Biochemist: The starting design is a nanobody against an Enterococcus phosphotransferase system protein of the lactose/cellobiose-specific IIB subunit family.

The nanobody reads: QLQLVESGGGLVQAGGSMRLSCAASGSVSSNVEGWHRQAPGKQRELVAAIRGGSLTYDDSVKGRFTISRDNTKNTVYLQMNSLKVEDTAVYYCARIGMGPPFKVYWGQGTQVTVSS

The target reads: MATTSMNNPQKHAEQKMKTIVIFDLSFNFISTNGSLQTQFLEMKLAKFLREKNQSWALKIYEASQIDEHASEADIILLTPTFAYAKEEIEKKFPQIPVIAISKAEYGTMDLDHLWEKIKTVL

The two are predicted to dock like this:
């Protein structure tokens, strides 16, 4: 019976996979990759979420690309240098939750605290 | 087209005061404005921001720095009091136009040097 692929968890996971998009306000613009610290955060967060059996796509864009890429996000994260724009971003994209990463979370890679904040908007 | 020009930087002794200005030519709606700084060998960091009546300060400057805006001059100020040597940096103003299109505007920067 070859119906496993039609009803398998992988198909449901792909249809239900959610995306976290991180927007970074960086002076040293490197196209779509963000700062090195933000890239490190994304890598650590991806590992953290896998260990919690959470299936999320993670992407980083520069703040200037928010109009082009915000629609990809189920949740928007803002790095600390961009966090002061949170309210305006929420007004512009009212259907997408926006979470500001605190300076402490970002500097110490406090993923447990960041994840608790993310869970509040799920 | 929006251009930002910082002024007011220079040399000051520790404990002194200085006011930075960021004058904007042109206009964008729904502006969020901020001051950032970058010390030698360090990452650029947010210092203070203003959006309407809402003010945000980095903990290291809270109580010493004040951000304000004069809408008639389209200018944002950073009043810096009780300056410390660790405040030495290039200071950049930024304005975020929420669009369309969304765009971040940076000034060229102004050097602030605090001597002991």

How does the binder sit?

Structural biologist: All structures and outcomes here are computed predictions, not measurements. Numbering is sequential along each chain, with no antibody scheme.

The binder's V32, H36, L46, A49 and I96 gather around target Y84. In CDR3, M98 lies against target E88 and I89, and F102 against target A63, S64, I66 and F82. Binder V104 and W106 cover target L25. Salt bridges join binder R51 to target E87 and E88, and binder E45 and D58 to target K103.

Biochemist: With that as the parent, does a candidate with S30→Y, M98→N and G99→D hold on as well as before?

Structural biologist: No, it is predicted to hold on far less well, and no reliable pose emerges. In the parent, S30 has no stable contact, G99 grazes target K92, and M98 packs against the target and hydrogen-bonds to that lysine through the backbone. Losing methionine's packing may matter, but the three substitutions cannot be separated.

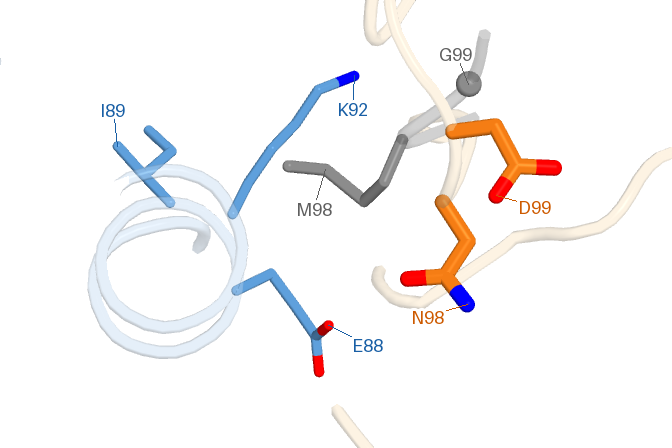
M98→N and G99→D overlaid on the parent's pose near target E88, I89 and K92, with old side chains gray, new ones orange and target residues blue. These views use one predicted model apiece and draw its polar contacts as dashes; a bond that most other predictions lack is treated as absent in the text.

Biochemist: Should R51→K be avoided?

Structural biologist: Not necessarily; it is predicted to be neutral. In CDR2, lysine keeps the salt bridge to target E87 and the packing against E88, though not the E88 bridge. One charge pair seems sufficient. The parent stays.

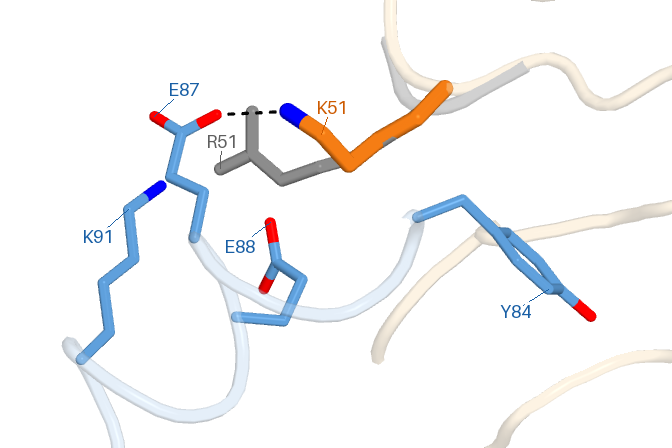
R51→K beside target Y84, E87, E88 and K91.

Biochemist: Would F102→Y disrupt binding?

Structural biologist: Yes, predicted binding is severely disrupted. Phenylalanine rests on the patch around target I66 and F82, where an added hydroxyl might be buried without a partner. That is an inference, since the candidate has no dependable pose.

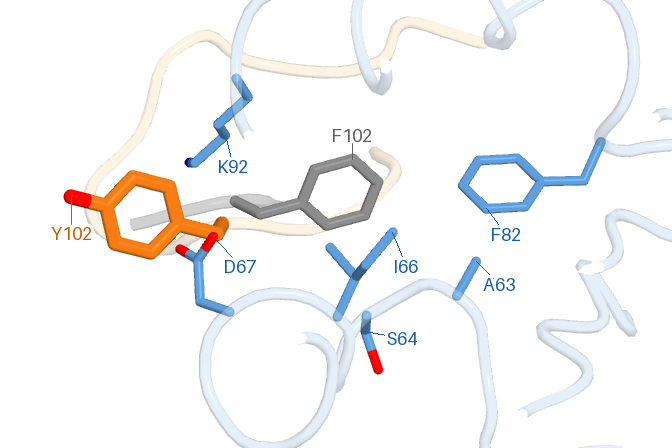
F102→Y overlaid on the parent's pose, with target A63, S64, I66, D67 and F82.

Biochemist: What do you predict for target engagement with M98→F and P100→T?

Structural biologist: Probably stronger engagement, and this becomes the parent. F98 lies against target A85 and E88, where methionine met E88 and I89. T100 brushes target D67 and K92, whereas proline had no lasting contact. Binder H36 gains packing with target Y84 and G99 a backbone hydrogen bond to target K92, while V32 loses target E88. The rigid ring may seat the loop better, but either substitution could be responsible.

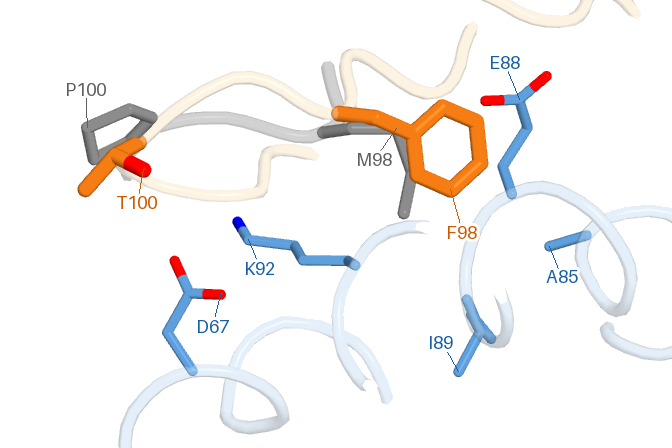
M98→F and P100→T with target D67, A85, E88, I89 and K92.

Biochemist: Would it bind better or worse after G34→F?

Structural biologist: Far worse, by prediction, with no trustworthy pose. This CDR1 glycine just reaches target Y84, so a large ring probably takes space that the tyrosine needs.

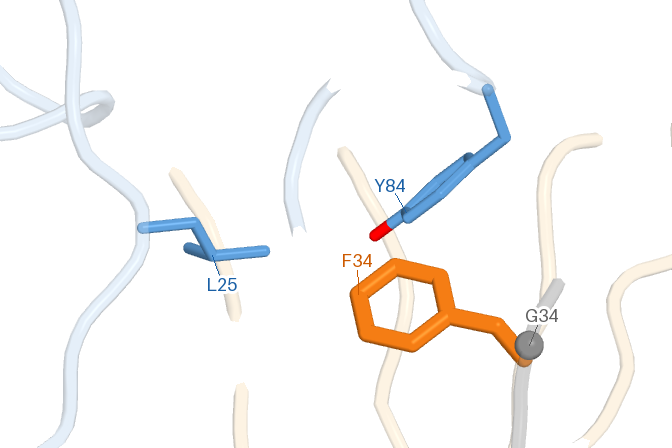
G34→F near target L25 and Y84.

Biochemist: Does the P101→K candidate hold on as well as the parent?

Structural biologist: Yes, about as well in the prediction. Either residue only skims target D67 and K92 from CDR3. Binder G99 loses its backbone hydrogen bond to target K92, apparently at little cost. Proline stays.

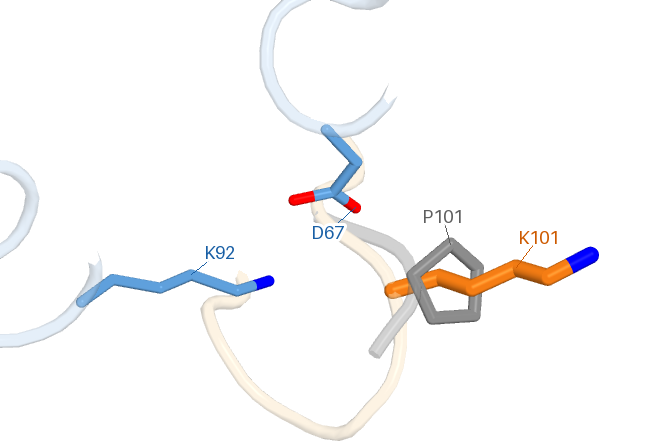
P101→K near target D67 and K92.

Biochemist: Should the combination of A49→E, A94→L and G99→R be avoided?

Structural biologist: Yes, predicted binding drops sharply, and the binder cannot be placed with confidence. In the parent, A49 packs against target Y84, A94 lightly touches it, and G99 bonds to target K92. Larger side chains may crowd the tyrosine, or arginine may repel the lysine, but no single cause is isolated.

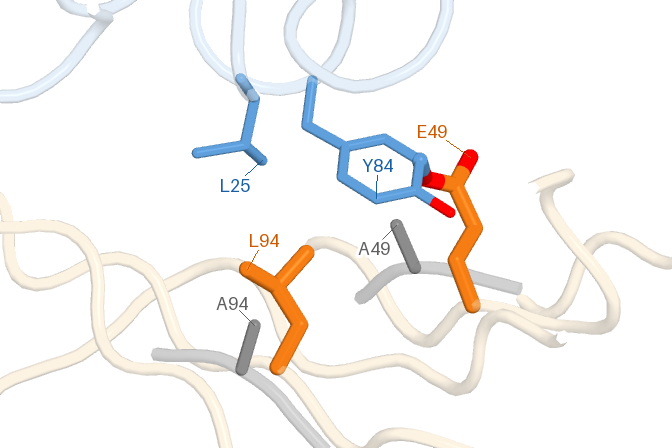
A49→E and A94→L near target L25 and Y84.

Biochemist: Would F98→Y disrupt binding?

Structural biologist: Yes, modelled binding suffers badly. Tyrosine keeps the contact with target E88 but loses A85. A polar hydroxyl may keep the ring from settling against that small nonpolar side chain.

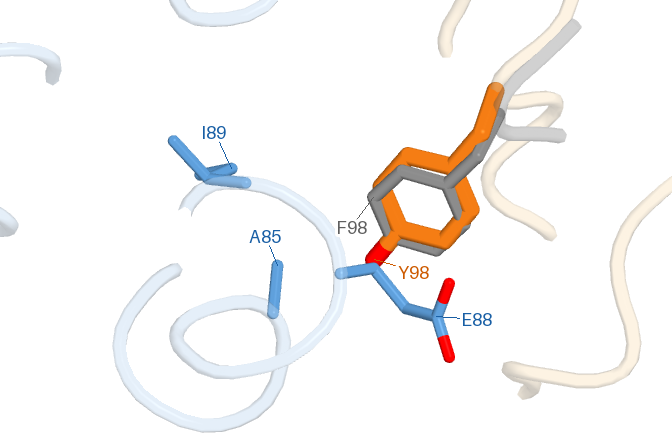
F98→Y with target A85, E88 and I89.

Biochemist: Predict the consequence of D58→E, F98→I and F102→W together.

Structural biologist: Probably much weaker engagement. In CDR2, E58 preserves the salt bridge to target K103, while I98 in CDR3 loses target A85. W102 trades target A63 and S64 for E88, I89 and K92, and binder V104 picks up target A63. The missing ring at 98 or the bulk at 102 could be to blame; new contacts do not guarantee a better fit.

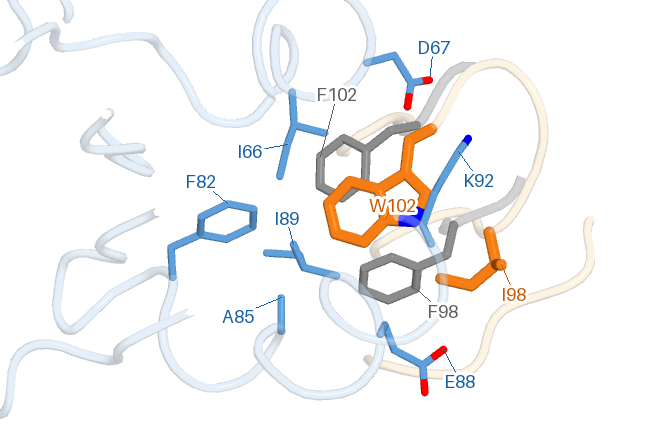
F102→W and F98→I with target I66, F82, A85, E88, I89 and K92.

Biochemist: Would binding be better or worse after S30→K?

Structural biologist: Neither; it is expected to be similar, and the parent stays. In this parent the CDR1 serine hydrogen-bonds to target E88, while lysine finds no regular partner. That bond seems dispensable, perhaps because water can replace it.

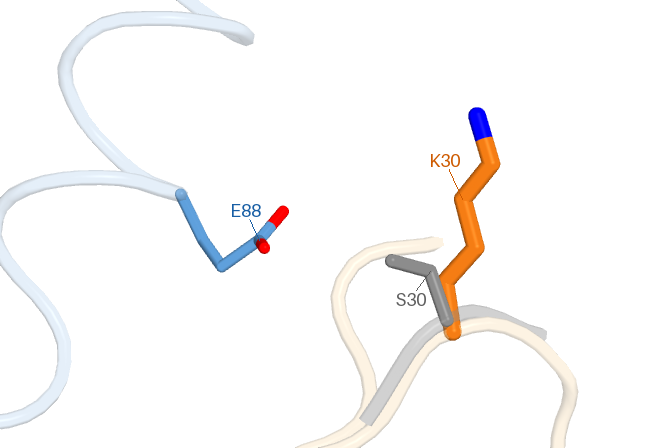
S30→K near target E88.

Biochemist: Does the R51→L candidate hold on as well as before?

Structural biologist: No, its predicted hold is far weaker. Leucine still leans on target E88 but cannot form arginine's salt bridges to E87 and E88. Since lysine is tolerated, positive charge appears to be what this acidic patch needs.

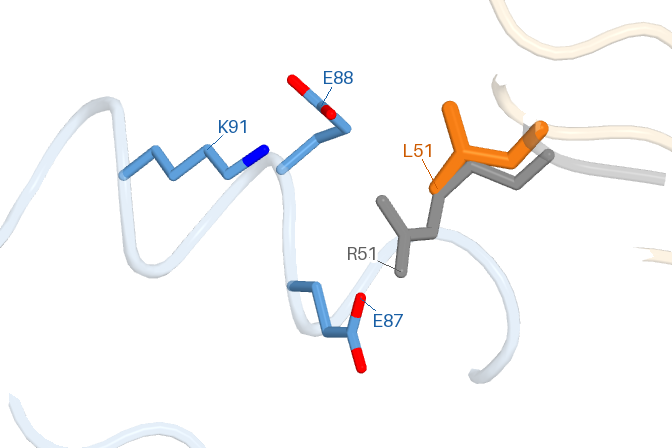
R51→L with target E87, E88 and K91.

Biochemist: Should F102→L be avoided?

Structural biologist: No, it boosts predicted binding and gives the new parent. Leucine keeps the packing against target I66 and the backbone hydrogen bond to D67, giving up A63, S64 and F82. Meanwhile binder T100 gains a hydrogen bond to target K92. A smaller, still nonpolar side chain may let CDR3 settle more comfortably.

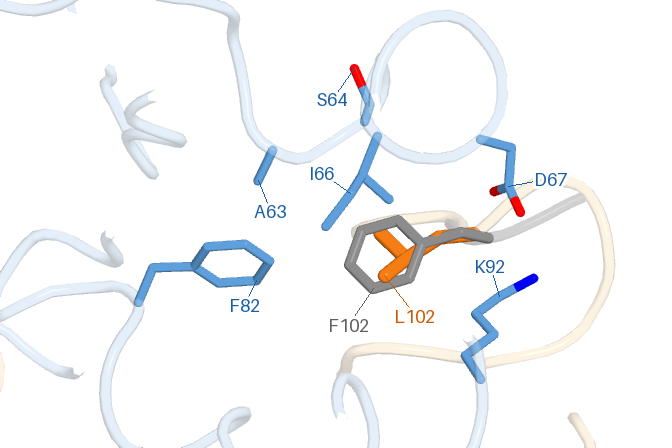
F102→L with target A63, S64, I66, D67, F82 and K92.

Biochemist: Would I96→V disrupt binding?

Structural biologist: Yes, computed binding weakens. This CDR3 isoleucine fits against target F82 and Y84, whereas valine, one carbon smaller, only grazes them and L25. The extra reach probably fills space beside the two rings.

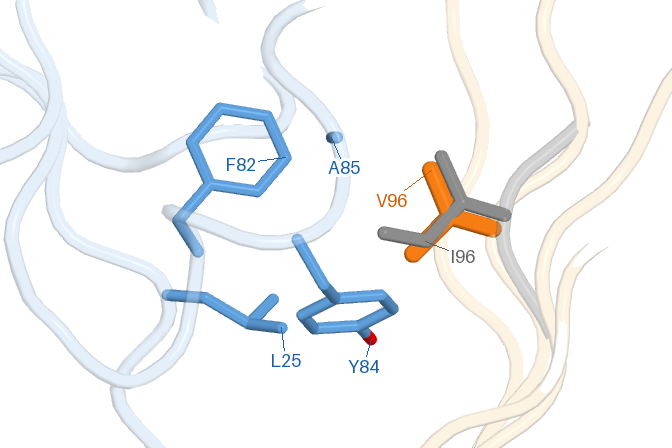
I96→V with target L25, F82, Y84 and A85.

Biochemist: What does F98→K do to target engagement?

Structural biologist: It is predicted to weaken it greatly, leaving no convincing pose. The flat ring against target A85 and E88 gives way to a flexible, charged chain. Despite the nearby glutamate, this site seems to prefer nonpolar packing.

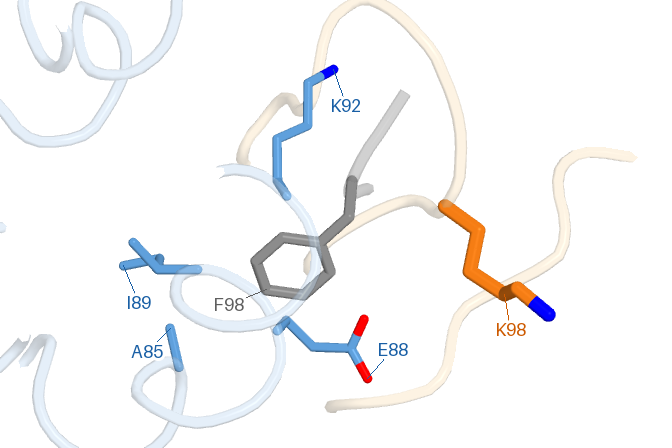
F98→K with target A85, E88, I89 and K92.

Biochemist: Would it bind better or worse after N31→I?

Structural biologist: Neither; predicted binding is similar. This CDR1 position makes no persistent target contact with either side chain, which likely explains the indifference. Asparagine stays.

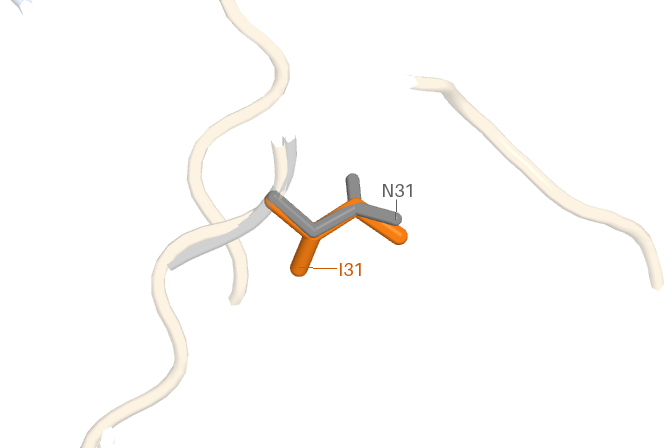
N31→I, with no target residue close enough to draw.

Biochemist: With G34→Y and L102→Y, does the binder hold on as well?

Structural biologist: No, it is modelled as holding on far less well, and in a different pose. Where G34 grazed target Y84, Y34 meets target E62 and S64, hydrogen-bonding to the glutamate. Y102 keeps target I66 and adds F82, Y84, A85 and E88, but loses the backbone bond to D67. Either substitution could contribute, as phenylalanine at 34 and tyrosine at 102 each fare badly alone.

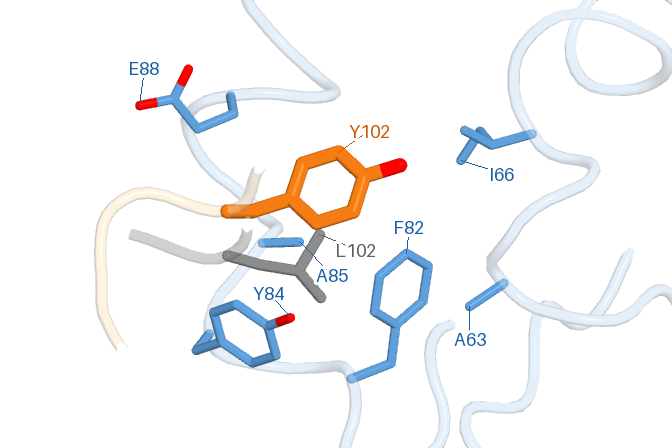
L102→Y with the parent overlaid on the new pose, near target A63, I66, F82, Y84, A85 and E88.

Biochemist: Should E33→D, R51→K and K103→S together be avoided in the binder?

Structural biologist: No, predicted binding improves, and all three pass into the parent. D33 gives up a glancing contact from CDR1 to target Y84. K51 forms a salt bridge with target E88, where this parent's arginine pairs with E87, and remains near the like charge of target K91. Binder position 103, in CDR3, has no stable contact either way. These contacts do not clearly explain the gain, and R51→K alone is neutral in the starting design.

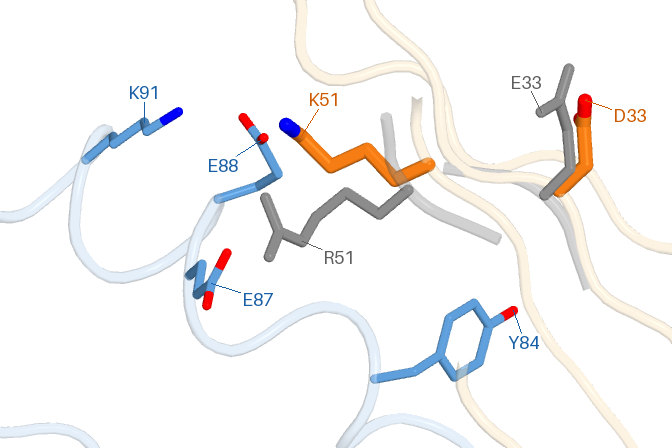
R51→K and E33→D with target Y84, E87, E88 and K91.

Biochemist: Would D58→A, P101→K and V104→L disrupt binding?

Structural biologist: Yes, predicted binding falls steeply. A58 loses the salt bridge to target K103, while K101 and L104 keep their respective contacts with target D67 and L25. Binder F98 also loses target A85, and T100 now bonds to target K92 through the backbone instead. The lost charge pair is a plausible cause, but so is the altered CDR3 packing.

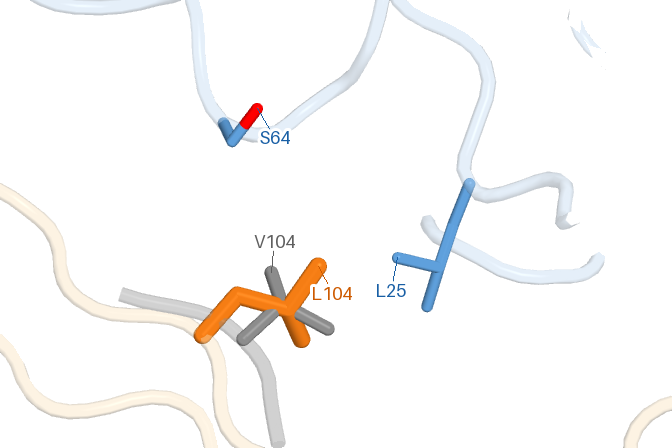
V104→L with target L25 and S64.

Biochemist: Predict the consequence of I96→V in the current parent.

Structural biologist: Probably weaker engagement, so isoleucine stays. Packing against target F82 and Y84 again fades to a light touch, and binder H36 now loses both its hydrogen bond and its packing with that tyrosine. Isoleucine may help keep this whole cluster in place.

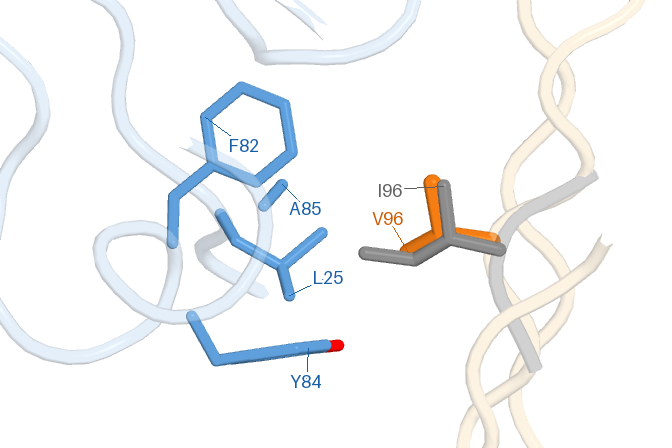
I96→V beside target L25, F82, Y84 and A85.

Biochemist: Which design comes out best overall?

Structural biologist: The one carrying E33→D, R51→K, M98→F, P100→T, F102→L and K103→S. It is predicted to bind far better than the start, with a confidently modelled interface.

Its sequence is: QLQLVESGGGLVQAGGSMRLSCAASGSVSSNVDGWHRQAPGKQRELVAAIKGGSLTYDDSVKGRFTISRDNTKNTVYLQMNSLKVEDTAVYYCARIGFGTPLSVYWGQGTQVTVSS

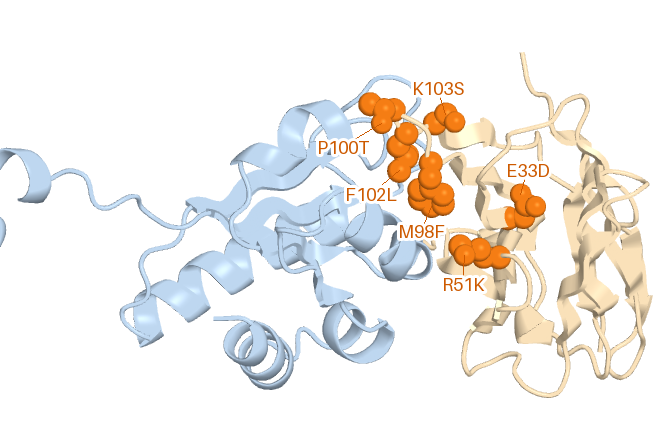
The whole final complex, with the target pale blue, the binder pale orange and side chains that differ from the start as orange spheres.

Biochemist: So what does this target want from a binder?

Structural biologist: The predictions favor a close fit around target Y84, supplied by binder V32, H36, L46, A49 and I96, with isoleucine's full reach at 96 and glycine at 34. In CDR3 they favor nonpolar side chains of the right size: phenylalanine at 98 against target A85, E88 and I89, and leucine at 102 against target I66. Hydrogen bonds to target D67 and K92 accompany these, and binder V104 and W106 cover target L25.

They also favor a positive charge at binder 51, facing target E87 and E88. An acid at binder 58 opposite target K103 looks worth keeping, though its removal is never tested alone. Binder positions 30, 31 and 101 tolerate the single substitutions tried. What the predictions advise against is an aromatic ring at 34, leucine in place of the charge at 51, valine at 96, tyrosine or lysine at 98, and tyrosine at 102.